The target is an HU family DNA-binding protein from Alphaproteobacteria.

Target sequence: MANTFSKLELASAISDKQEISQASANELVQAVLGTIMEEVKNGKEVRLMGFGTFSKAHRKATTGRNPSTGESIKISASNRPKFKAGKGFKDLLN

Starting binder sequence: SSSDDEDEEELASTIEFFKALLKKFENIFKNDPGGANKAMLALVSAFIGILEAELKGGKLSPEIKKRIETLIPEMKALAAELKKQIEKEKS

Predicted starting complex, target first:
């Protein structure tokens, strides 16, 4: 079907391998993801040796043009999540 | 020295992240008390694996390599203590 691996499948694999309850494994997965997101939201880089770095990329507010009308429009400042894979992860794939 | 500083920051950030997770485990496992030690062991074991893989990669400064070589036995001792606690909980 789909060539995907879900969060639920990850929690089930952890539950089986580590012999912890499914509920606890699911909460653990959520805590890992939540901690990464919270630290990045607070402006920190989460650098995980052997894996990669999660960070926030800032895009400054700017001014553009509507190509249909020529009207000046403001493009608001924004922040985007960014992941940069570490050497270990890149090497694993090759 | 700038390369050494980046390696130190990456190691420190990794350690801080693992410590932050460990602090959350008491709350996560409040209704699964036997699971806390198992989850901690899994996390410590994963960290040992990461550290050993970095040594094998051969791209570390001598100073950071020495720090990792010191850290691995400490993490293995912690893993051994967790295994003892898990075994006691089975009785």
């Amino acid at each position: 079907m789909a060539n995907t691996f879900s969060k639920l499948e990850l929690a089930s694999a952890i539950s089986d391998k580590q012999e912890i309850s499914q509920a606890s494994a699911n909460e653990l997965v959520q805590a890992v993801l939540g901690t990464i997101m919270e630290e990045v939201k607070n402006g920190k880089e989460v650098r995980l040796m052997g894996f990669g770095t999660f960070s926030k990329a800032h895009r400054k507010a700017t001014t553009g043009r509507n190509p249909s009308t020529g009207e000046s429009i403001k493009i608001s400042a924004s922040n985007r999540p960014k992941f940069k894979a570490g050497k270990g992860f890149k090497d694993l794939l090759n | 020295s700038s390369s050494d500083d980046e390696d130190e920051e990456e190691l420190a950030s990794t350690i801080e992240f693992f410590k932050a997770l460990l602090k959350k485990f008491e709350n996560i496992f409040k209704n699964d008390p036997g699971g806390a030690n198992k989850a901690m062991l899994a996390l410590v074991s994963a960290f040992i694996g990461i550290l050993e893989a970095e040594l094998k990669g051969g791209k570390l400064s001598p100073e950071i390599k020495k720090r990792i070589e010191t850290l691995i036995p400490e993490m293995k001792a912690l893993a051994a203590e967790l295994k003892k606690q898990i075994e006691k909980e089975k009785s």

All structures here, and all verdicts on whether a change strengthens, weakens or maintains binding, come from computation rather than measurement.

The first candidate makes two substitutions in the binder, Phe25Asn and Lys38Met. Phe25, in helix 1, rests against the target's Leu28, and Lys38, in helix 2, against its Ile20. Computed binding goes down sharply, so the starting design remains the current lead. The variant cannot be placed reliably on the target. Trading an aromatic ring for a small polar amide may remove a hydrophobic anchor, but the two effects cannot be separated.

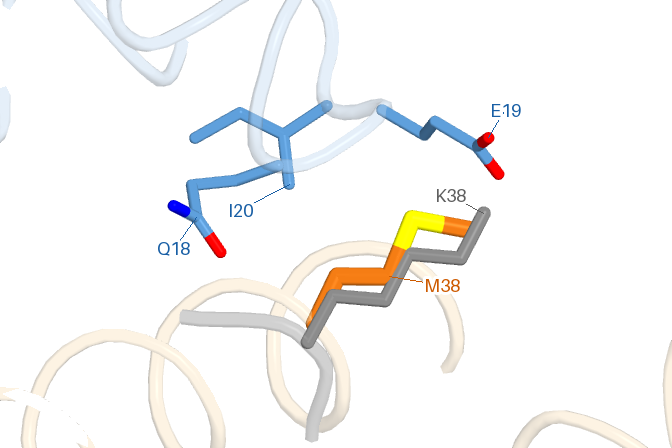
Lys38Met, with the variant laid onto the earlier pose, shows the old side chain in gray, the new one in orange and target Gln18, Glu19 and Ile20 in blue. In every panel, a dashed line is a polar contact in that particular model; the text counts only contacts that most of the models share.

Ser13Phe replaces a helix 1 serine that lies against target Arg47 and hydrogen-bonds to its backbone. The result is a large predicted loss, with no dependable model of the complex. Phenylalanine has no hydroxyl to make that bond and is probably too bulky to sit so near the target's strand.

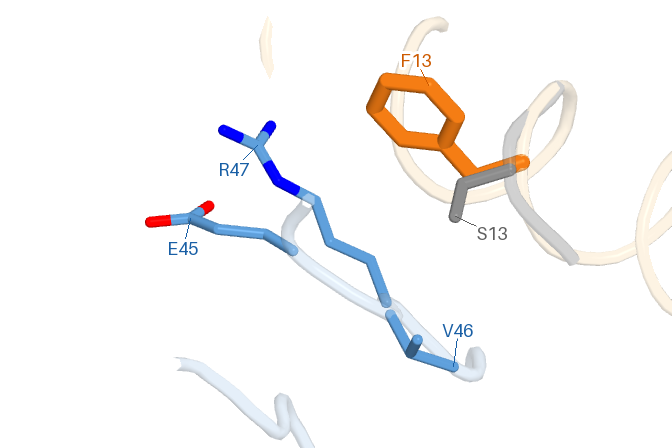
Ser13Phe is shown beside target Glu45, Val46 and Arg47.

Leu51Phe enlarges a helix 2 residue that only grazes target Met49. This candidate ranks about the same and is not kept. The ring settles against Met49, and binder Ala39 gains contact with target Leu28, so added contact need not improve predicted binding.

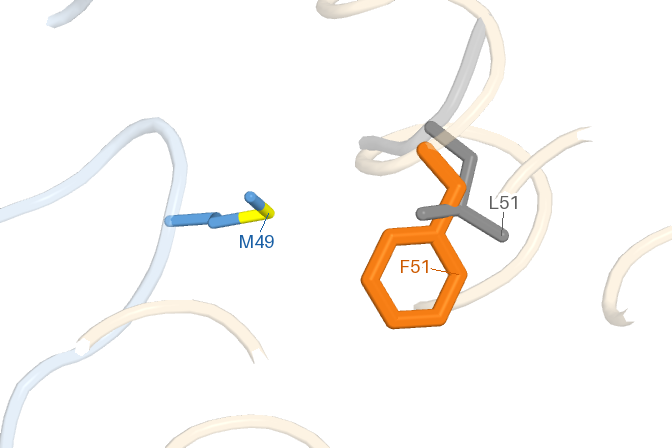
Leu51Phe is shown with target Met49.

Phe17Met alters a helix 1 residue nestled among target Val32, Thr35, Ile36, Val46 and Leu48. The substitution is expected to hurt. Methionine keeps the other contacts but no longer reaches Val46, which suggests that a flexible chain fills this hydrophobic pocket less well than the phenyl ring.

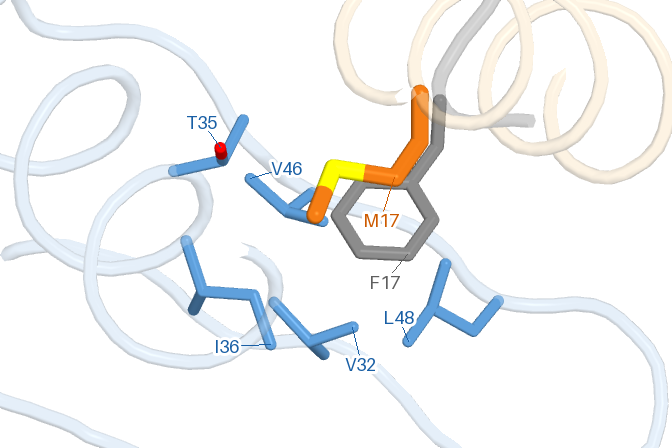
Phe17Met appears among target Val32, Thr35, Ile36, Val46 and Leu48.

Leu11Ile reshapes a helix 1 side chain that leans on target Met49. It ranks far worse, and no bound arrangement emerges with confidence. The two residues are equal in size, but isoleucine branches closer to the backbone, which may disturb the helix or its fit against Met49.

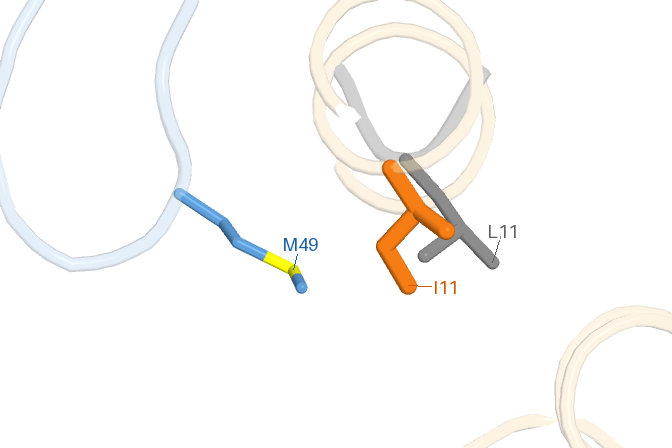
Leu11Ile is drawn next to target Met49.

Glu54Asp shortens a helix 2 residue that also lies against target Met49. Computed binding goes down. Aspartate still touches Met49, so the contacts do not explain the drop, though its weaker preference for helices might contribute.

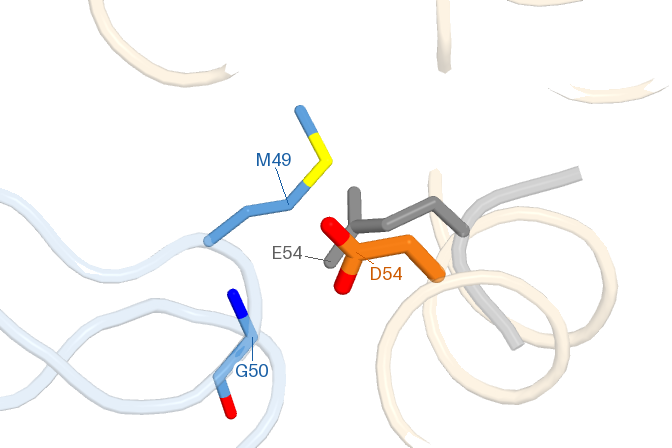
Glu54Asp is shown with target Met49 and Gly50.

Lys24Ser and Ala39Lys come together. Lys24, in helix 1, contacts target Thr35, while Ala39, in helix 2, just brushes target Ile20. The predicted loss is large, and the binder's placement becomes uncertain. A long, charged lysine may fit poorly beside the hydrophobic Ile20, although the serine could also be responsible.

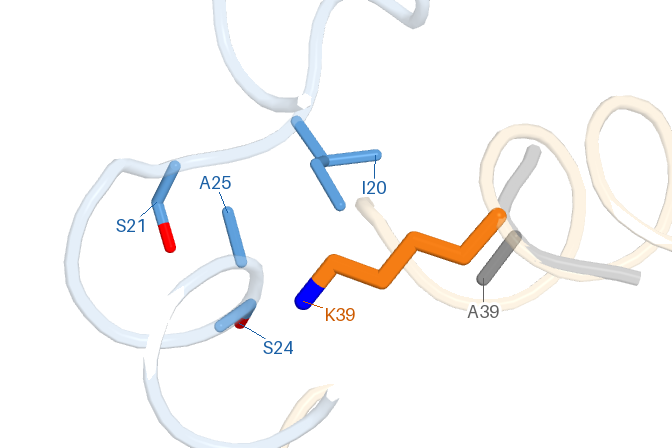
Ala39Lys, with the variant laid onto the earlier pose, is shown near target Ile20, Ser21, Ser24 and Ala25.

Another candidate pairs Phe17Trp with Ile28Tyr in helix 1. Phe17 occupies the pocket around target Val32 and Leu48, and Ile28 touches target Glu27. The pair ranks far worse and yields no trustworthy complex. Both side chains grow, so crowding is plausible at either site.

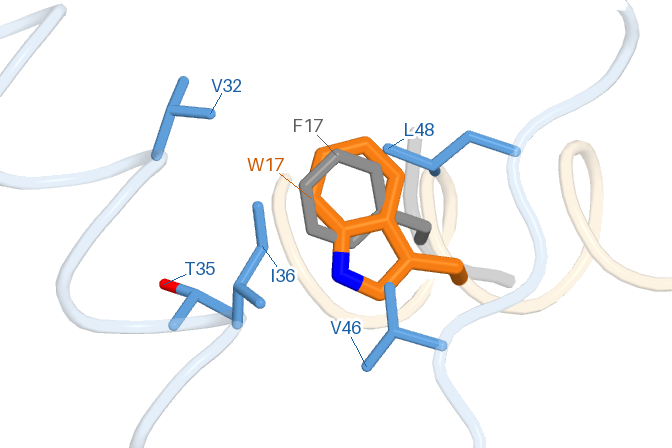
Phe17Trp appears among target Val32, Thr35, Ile36, Val46 and Leu48.

Ala20Leu and Leu21Val change neighbors in helix 1. Ala20 scarcely reaches target Thr35, whereas Leu21 sits against target Ala31 and Val32. Computed binding goes up, and this candidate becomes the current lead. Leu20 now lies across target Thr35 and Glu39, while Val21 keeps only Val32. Elsewhere, binder Ile28 gains contact with target Ser24 and Leu28, binder Asp32 hydrogen-bonds to the backbone of target Ser21, and binder Lys24 loses its packing against Thr35. Redistributing bulk may let the helix seat more closely, but neither substitution can be credited alone.

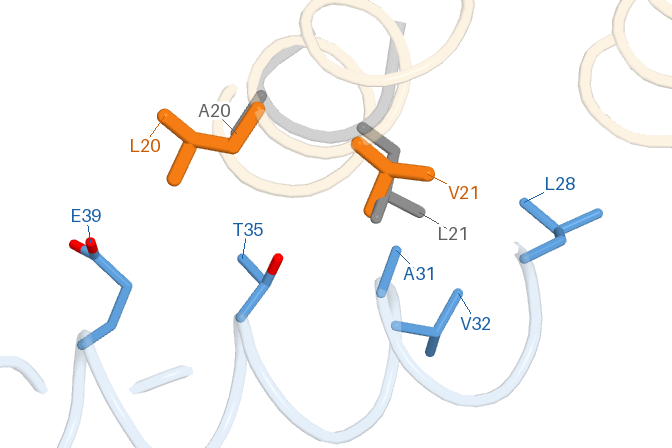
Ala20Leu and Leu21Val are shown with target Leu28, Ala31, Val32, Thr35 and Glu39.

Glu10Asp shortens a helix 1 residue that touches target Met49. Computed binding holds about level, and the current lead stays. Aspartate forms a salt bridge with target Arg47 but gives up Met49, perhaps an even trade.

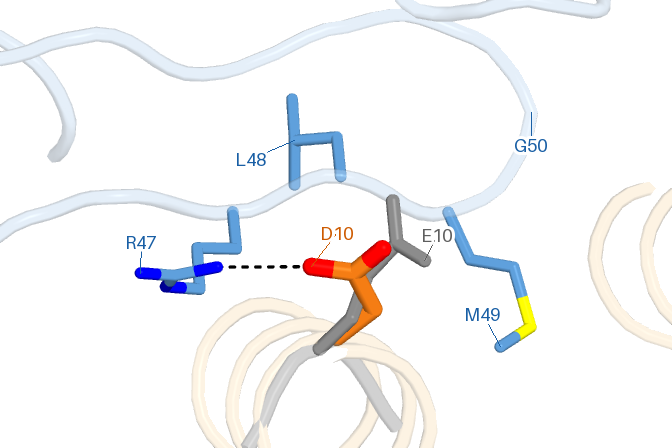
Glu10Asp is drawn beside target Arg47, Leu48, Met49 and Gly50.

Glu10Lys reverses the charge at that position and comes with Leu51Met. Both old residues meet target Met49, Leu51 only faintly. The combination is expected to hurt badly. Lys10 lies against target Arg47 and Met49, while Met51 makes no lasting contact with the target. Repulsion between lysine and arginine is a reasonable guess, though Met51 may share the blame.

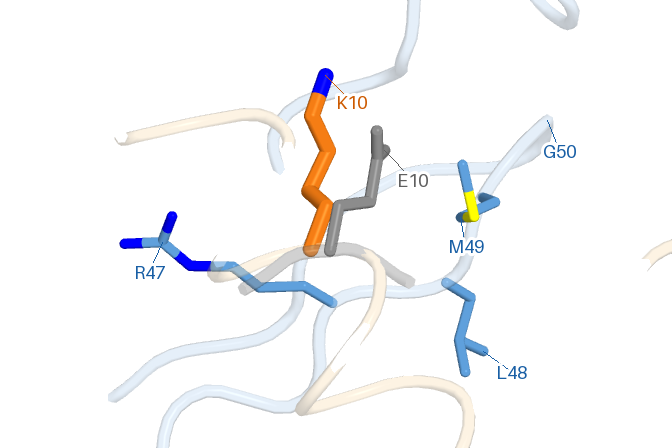
Glu10Lys is drawn beside target Arg47, Leu48, Met49 and Gly50.

Glu10Asp next joins Lys24Arg. In the current lead, Glu10 touches target Met49 and Lys24 hydrogen-bonds to target Thr35. This candidate ranks far worse. Asp10 keeps Met49 and forms a salt bridge with target Arg47, while Arg24 moves onto target Ala31 and Gly34. Binder Val21 gains Thr35, but binder Ile28 loses its packing against target Ser24 and Leu28, and binder Phe29 leaves target Ile20. Because Glu10Asp alone is neutral, suspicion falls on the arginine, which may pry the end of helix 1 away.

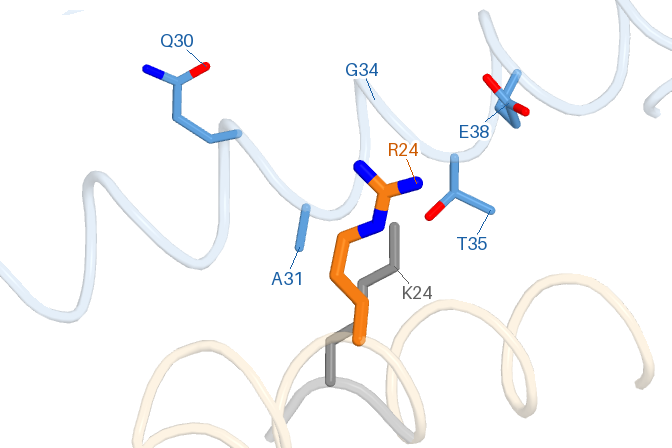
Lys24Arg is shown with target Gln30, Ala31, Gly34, Thr35 and Glu38.

Ala42Gly removes a helix 2 methyl group that rests on target Gln18. The result is a predicted gain, and the substitution joins Ala20Leu and Leu21Val in the current lead. Glycine hardly meets Gln18, and no new contact accounts for the improvement. Glycine usually destabilizes helices, but here it may relieve a tight spot.

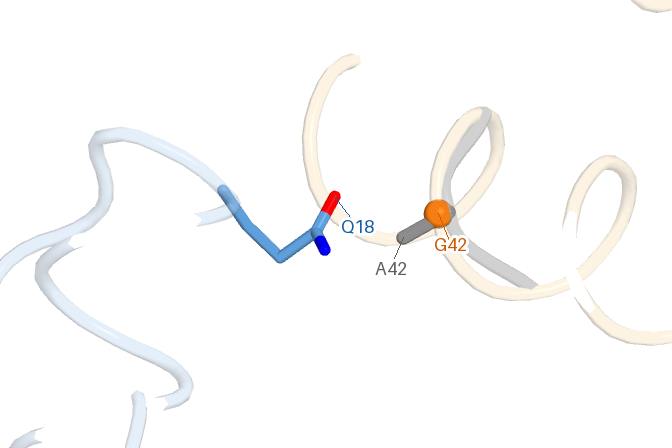
Ala42Gly is shown next to target Gln18.

Lys24Arg is now combined with Leu60Tyr. Lys24 only skims target Ala31 and Thr35 in the current lead, and Leu60, in a loop, has no consistent target contact. Computed binding goes down steeply. Arg24 presses on target Ala31 and Gly34 and hydrogen-bonds to the Gly34 backbone, while Tyr60 just reaches target Met49. Binder Ile28 again loses target Ser24 and Leu28, which fits an effect of the arginine without clearing the tyrosine.

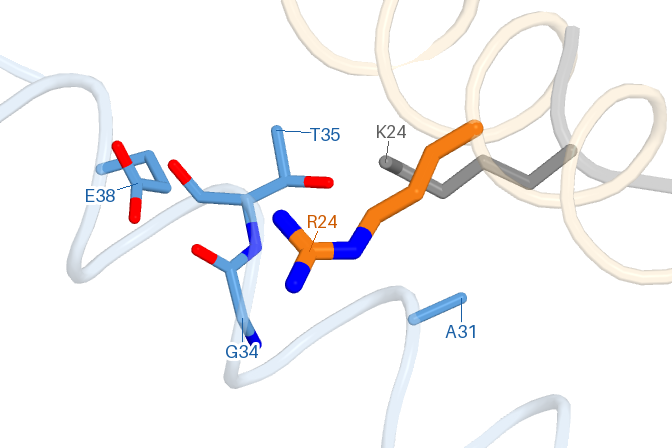
Lys24Arg appears with target Ala31, Gly34, Thr35 and Glu38.

Lys24Gly removes that lightly engaged lysine side chain, and the accompanying Asp32Glu lengthens a loop residue hydrogen-bonded to target Ser21 and Ser24. The candidate ranks worse. Gly24 has no stable contact with the target, whereas Glu32 keeps the hydrogen bonds and lies against target Ile20 and Ser21. The binder's backbone gains a hydrogen bond from Gly42 to target Gln18 and loses one from Ile28 to Ser24. Glycine may loosen helix 1, or the longer glutamate may shift its end.

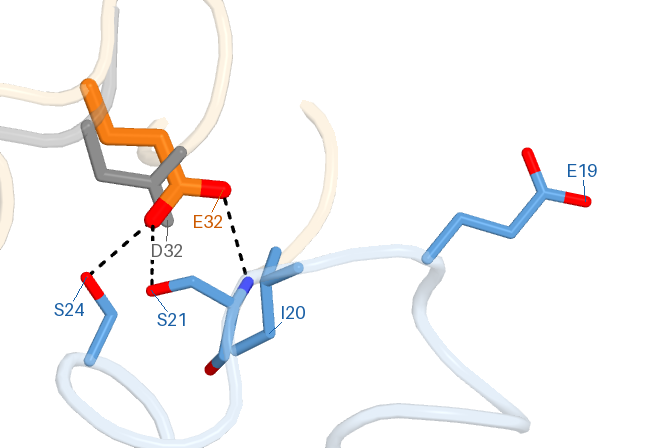
Asp32Glu is shown with target Glu19, Ile20, Ser21 and Ser24.

Glu10Asp comes with Ser45Asn in the next candidate. Glu10 touches target Met49, while Ser45, in helix 2, has no regular partner on the target. Predicted binding is essentially unchanged, and neither is kept. Asp10 retains Met49 and pairs with target Arg47, Asn45 stays unengaged, and binder Thr14 loses its packing against Met49. These shifts may offset one another.

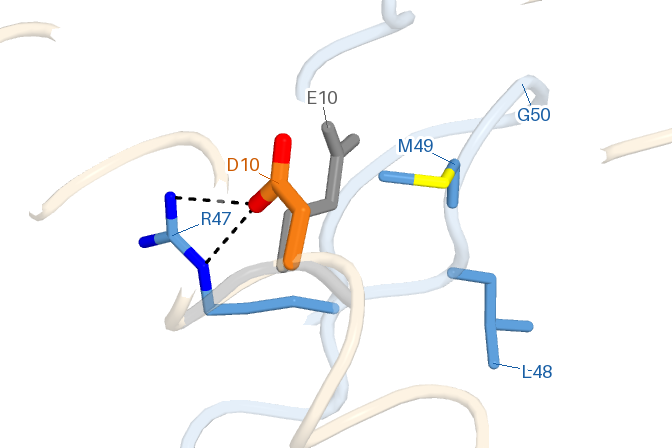
Glu10Asp appears with target Arg47, Leu48, Met49 and Gly50.

Lys24Arg and Gly42Ala alter two light contacts, those of Lys24 with target Ala31 and Thr35 and of Gly42 with target Gln18. A large predicted loss follows. Ala42 rests on Gln18 again, and Arg24 engages target Ala31 and Gly34 and adds a salt bridge to target Glu38. Meanwhile, binder Ile28 loses its hydrogen bond to target Ser24 and its contact with target Leu28, and binder Phe29 loses target Ile20. Undoing the favorable glycine probably explains part of the drop, and the arginine the rest.

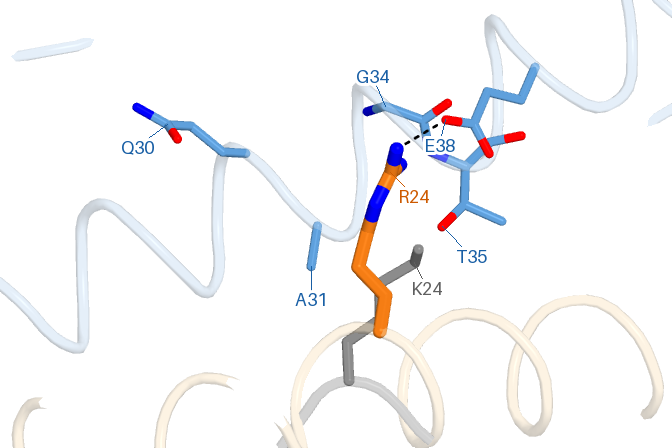
Lys24Arg is drawn near target Gln30, Ala31, Gly34, Thr35 and Glu38.

Glu10Asp is tried alone on the current lead, where Glu10 still touches target Met49. It ranks about level and is not adopted. Asp10 keeps Met49 and makes the salt bridge to target Arg47, while binder Ile28 loses its backbone hydrogen bond to target Ser24. The bridge may simply be worth little, as is common when water competes for the charges.

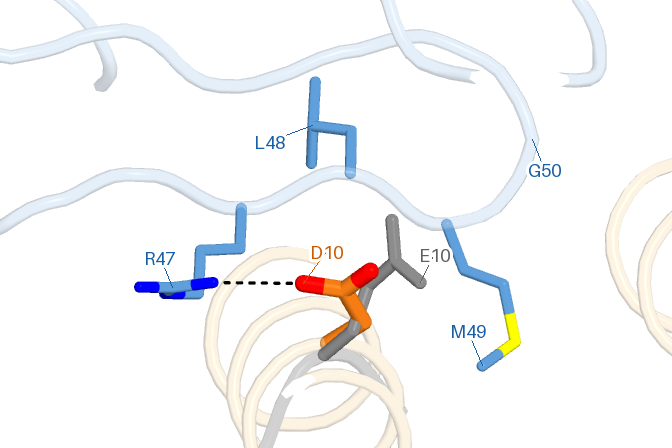
Glu10Asp is shown near target Arg47, Leu48, Met49 and Gly50.

Lys24Arg is paired with Ala39Val. Lys24 skims target Ala31 and Thr35, and Ala39 lightly meets target Ile20 and Leu28. Computed binding goes down by a wide margin. Val39 fits against Ile20 and Leu28, while Arg24 touches target Ala31 and Gly34, hydrogen-bonds to Thr35 and pairs with Glu38. Binder Val21, Phe25 and Leu43 also gain contacts, yet binder Ile28 loses target Ser24 and Leu28. Ile28 loses contacts in every candidate carrying Arg24, making the arginine the likely cause, although it is never tested alone.

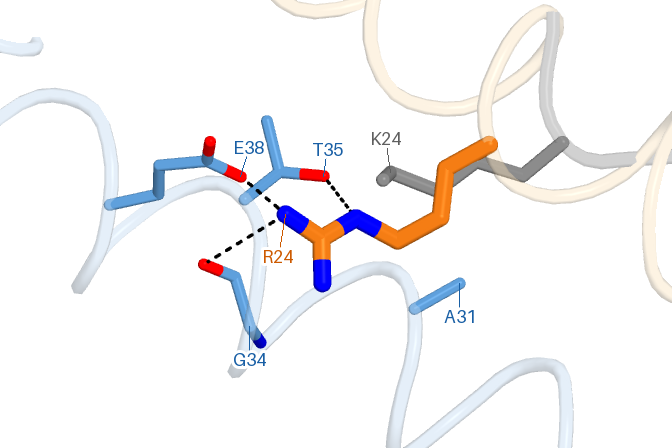
Lys24Arg is shown beside target Ala31, Gly34, Thr35 and Glu38.

The best design overall carries Ala20Leu, Leu21Val and Ala42Gly. It ranks far better than the start in predicted binding, and its interface is modelled with confidence.

Final binder sequence: SSSDDEDEEELASTIEFFKLVLKKFENIFKNDPGGANKAMLGLVSAFIGILEAELKGGKLSPEIKKRIETLIPEMKALAAELKKQIEKEKS

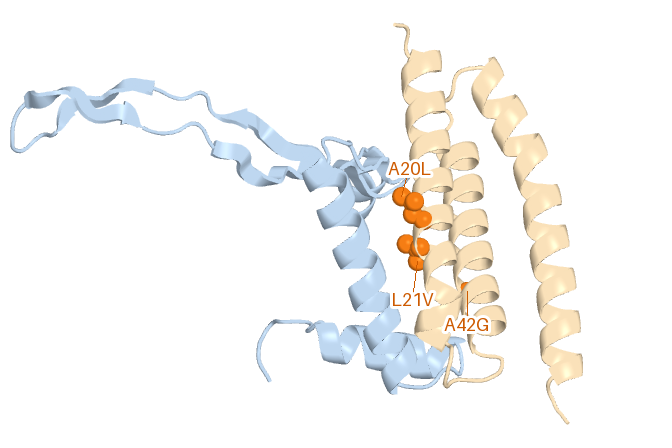
The whole final complex is shown with the target in pale blue, the binder in pale orange and the Ala20Leu, Leu21Val and Ala42Gly sites as orange spheres.

The predictions favor a binder whose helix 1 lays a closely fitted hydrophobic face along the target's helix. At its center, Phe17 fills the pocket of target Val32, Thr35, Ile36, Val46 and Leu48, where it is preferred to methionine. Binder Leu20 and Val21 are favored as a pair, and Phe25, Ile28 and Phe29 extend the face over target Ile20, Ser24, Glu27 and Leu28. Small polar side chains secure both ends: binder Ser13 and Thr14 hydrogen-bond to the target's backbone around Arg47, and binder Asp32 to target Ser21 and Ser24. Binder Glu9 pairs with Arg47, and binder Lys38 reaches target Glu19 and Ile20. Around target Met49, which binder Ile50 also touches, the models prefer leucine at binder position 11 and glutamate at 54, and accept either acidic residue at 10. Opposite target Gln18, they prefer glycine to alanine at 42.

The same predictions argue against phenylalanine at binder position 13, isoleucine at 11 and probably arginine at 24. Lysine at 10 or 39, tryptophan at 17 and asparagine at 25 are also suspect, though each appears only alongside another substitution. Extra salt bridges bring no computed gain in these candidates, and new contacts are not expected to pay when they pull binder Ile28 away from the target.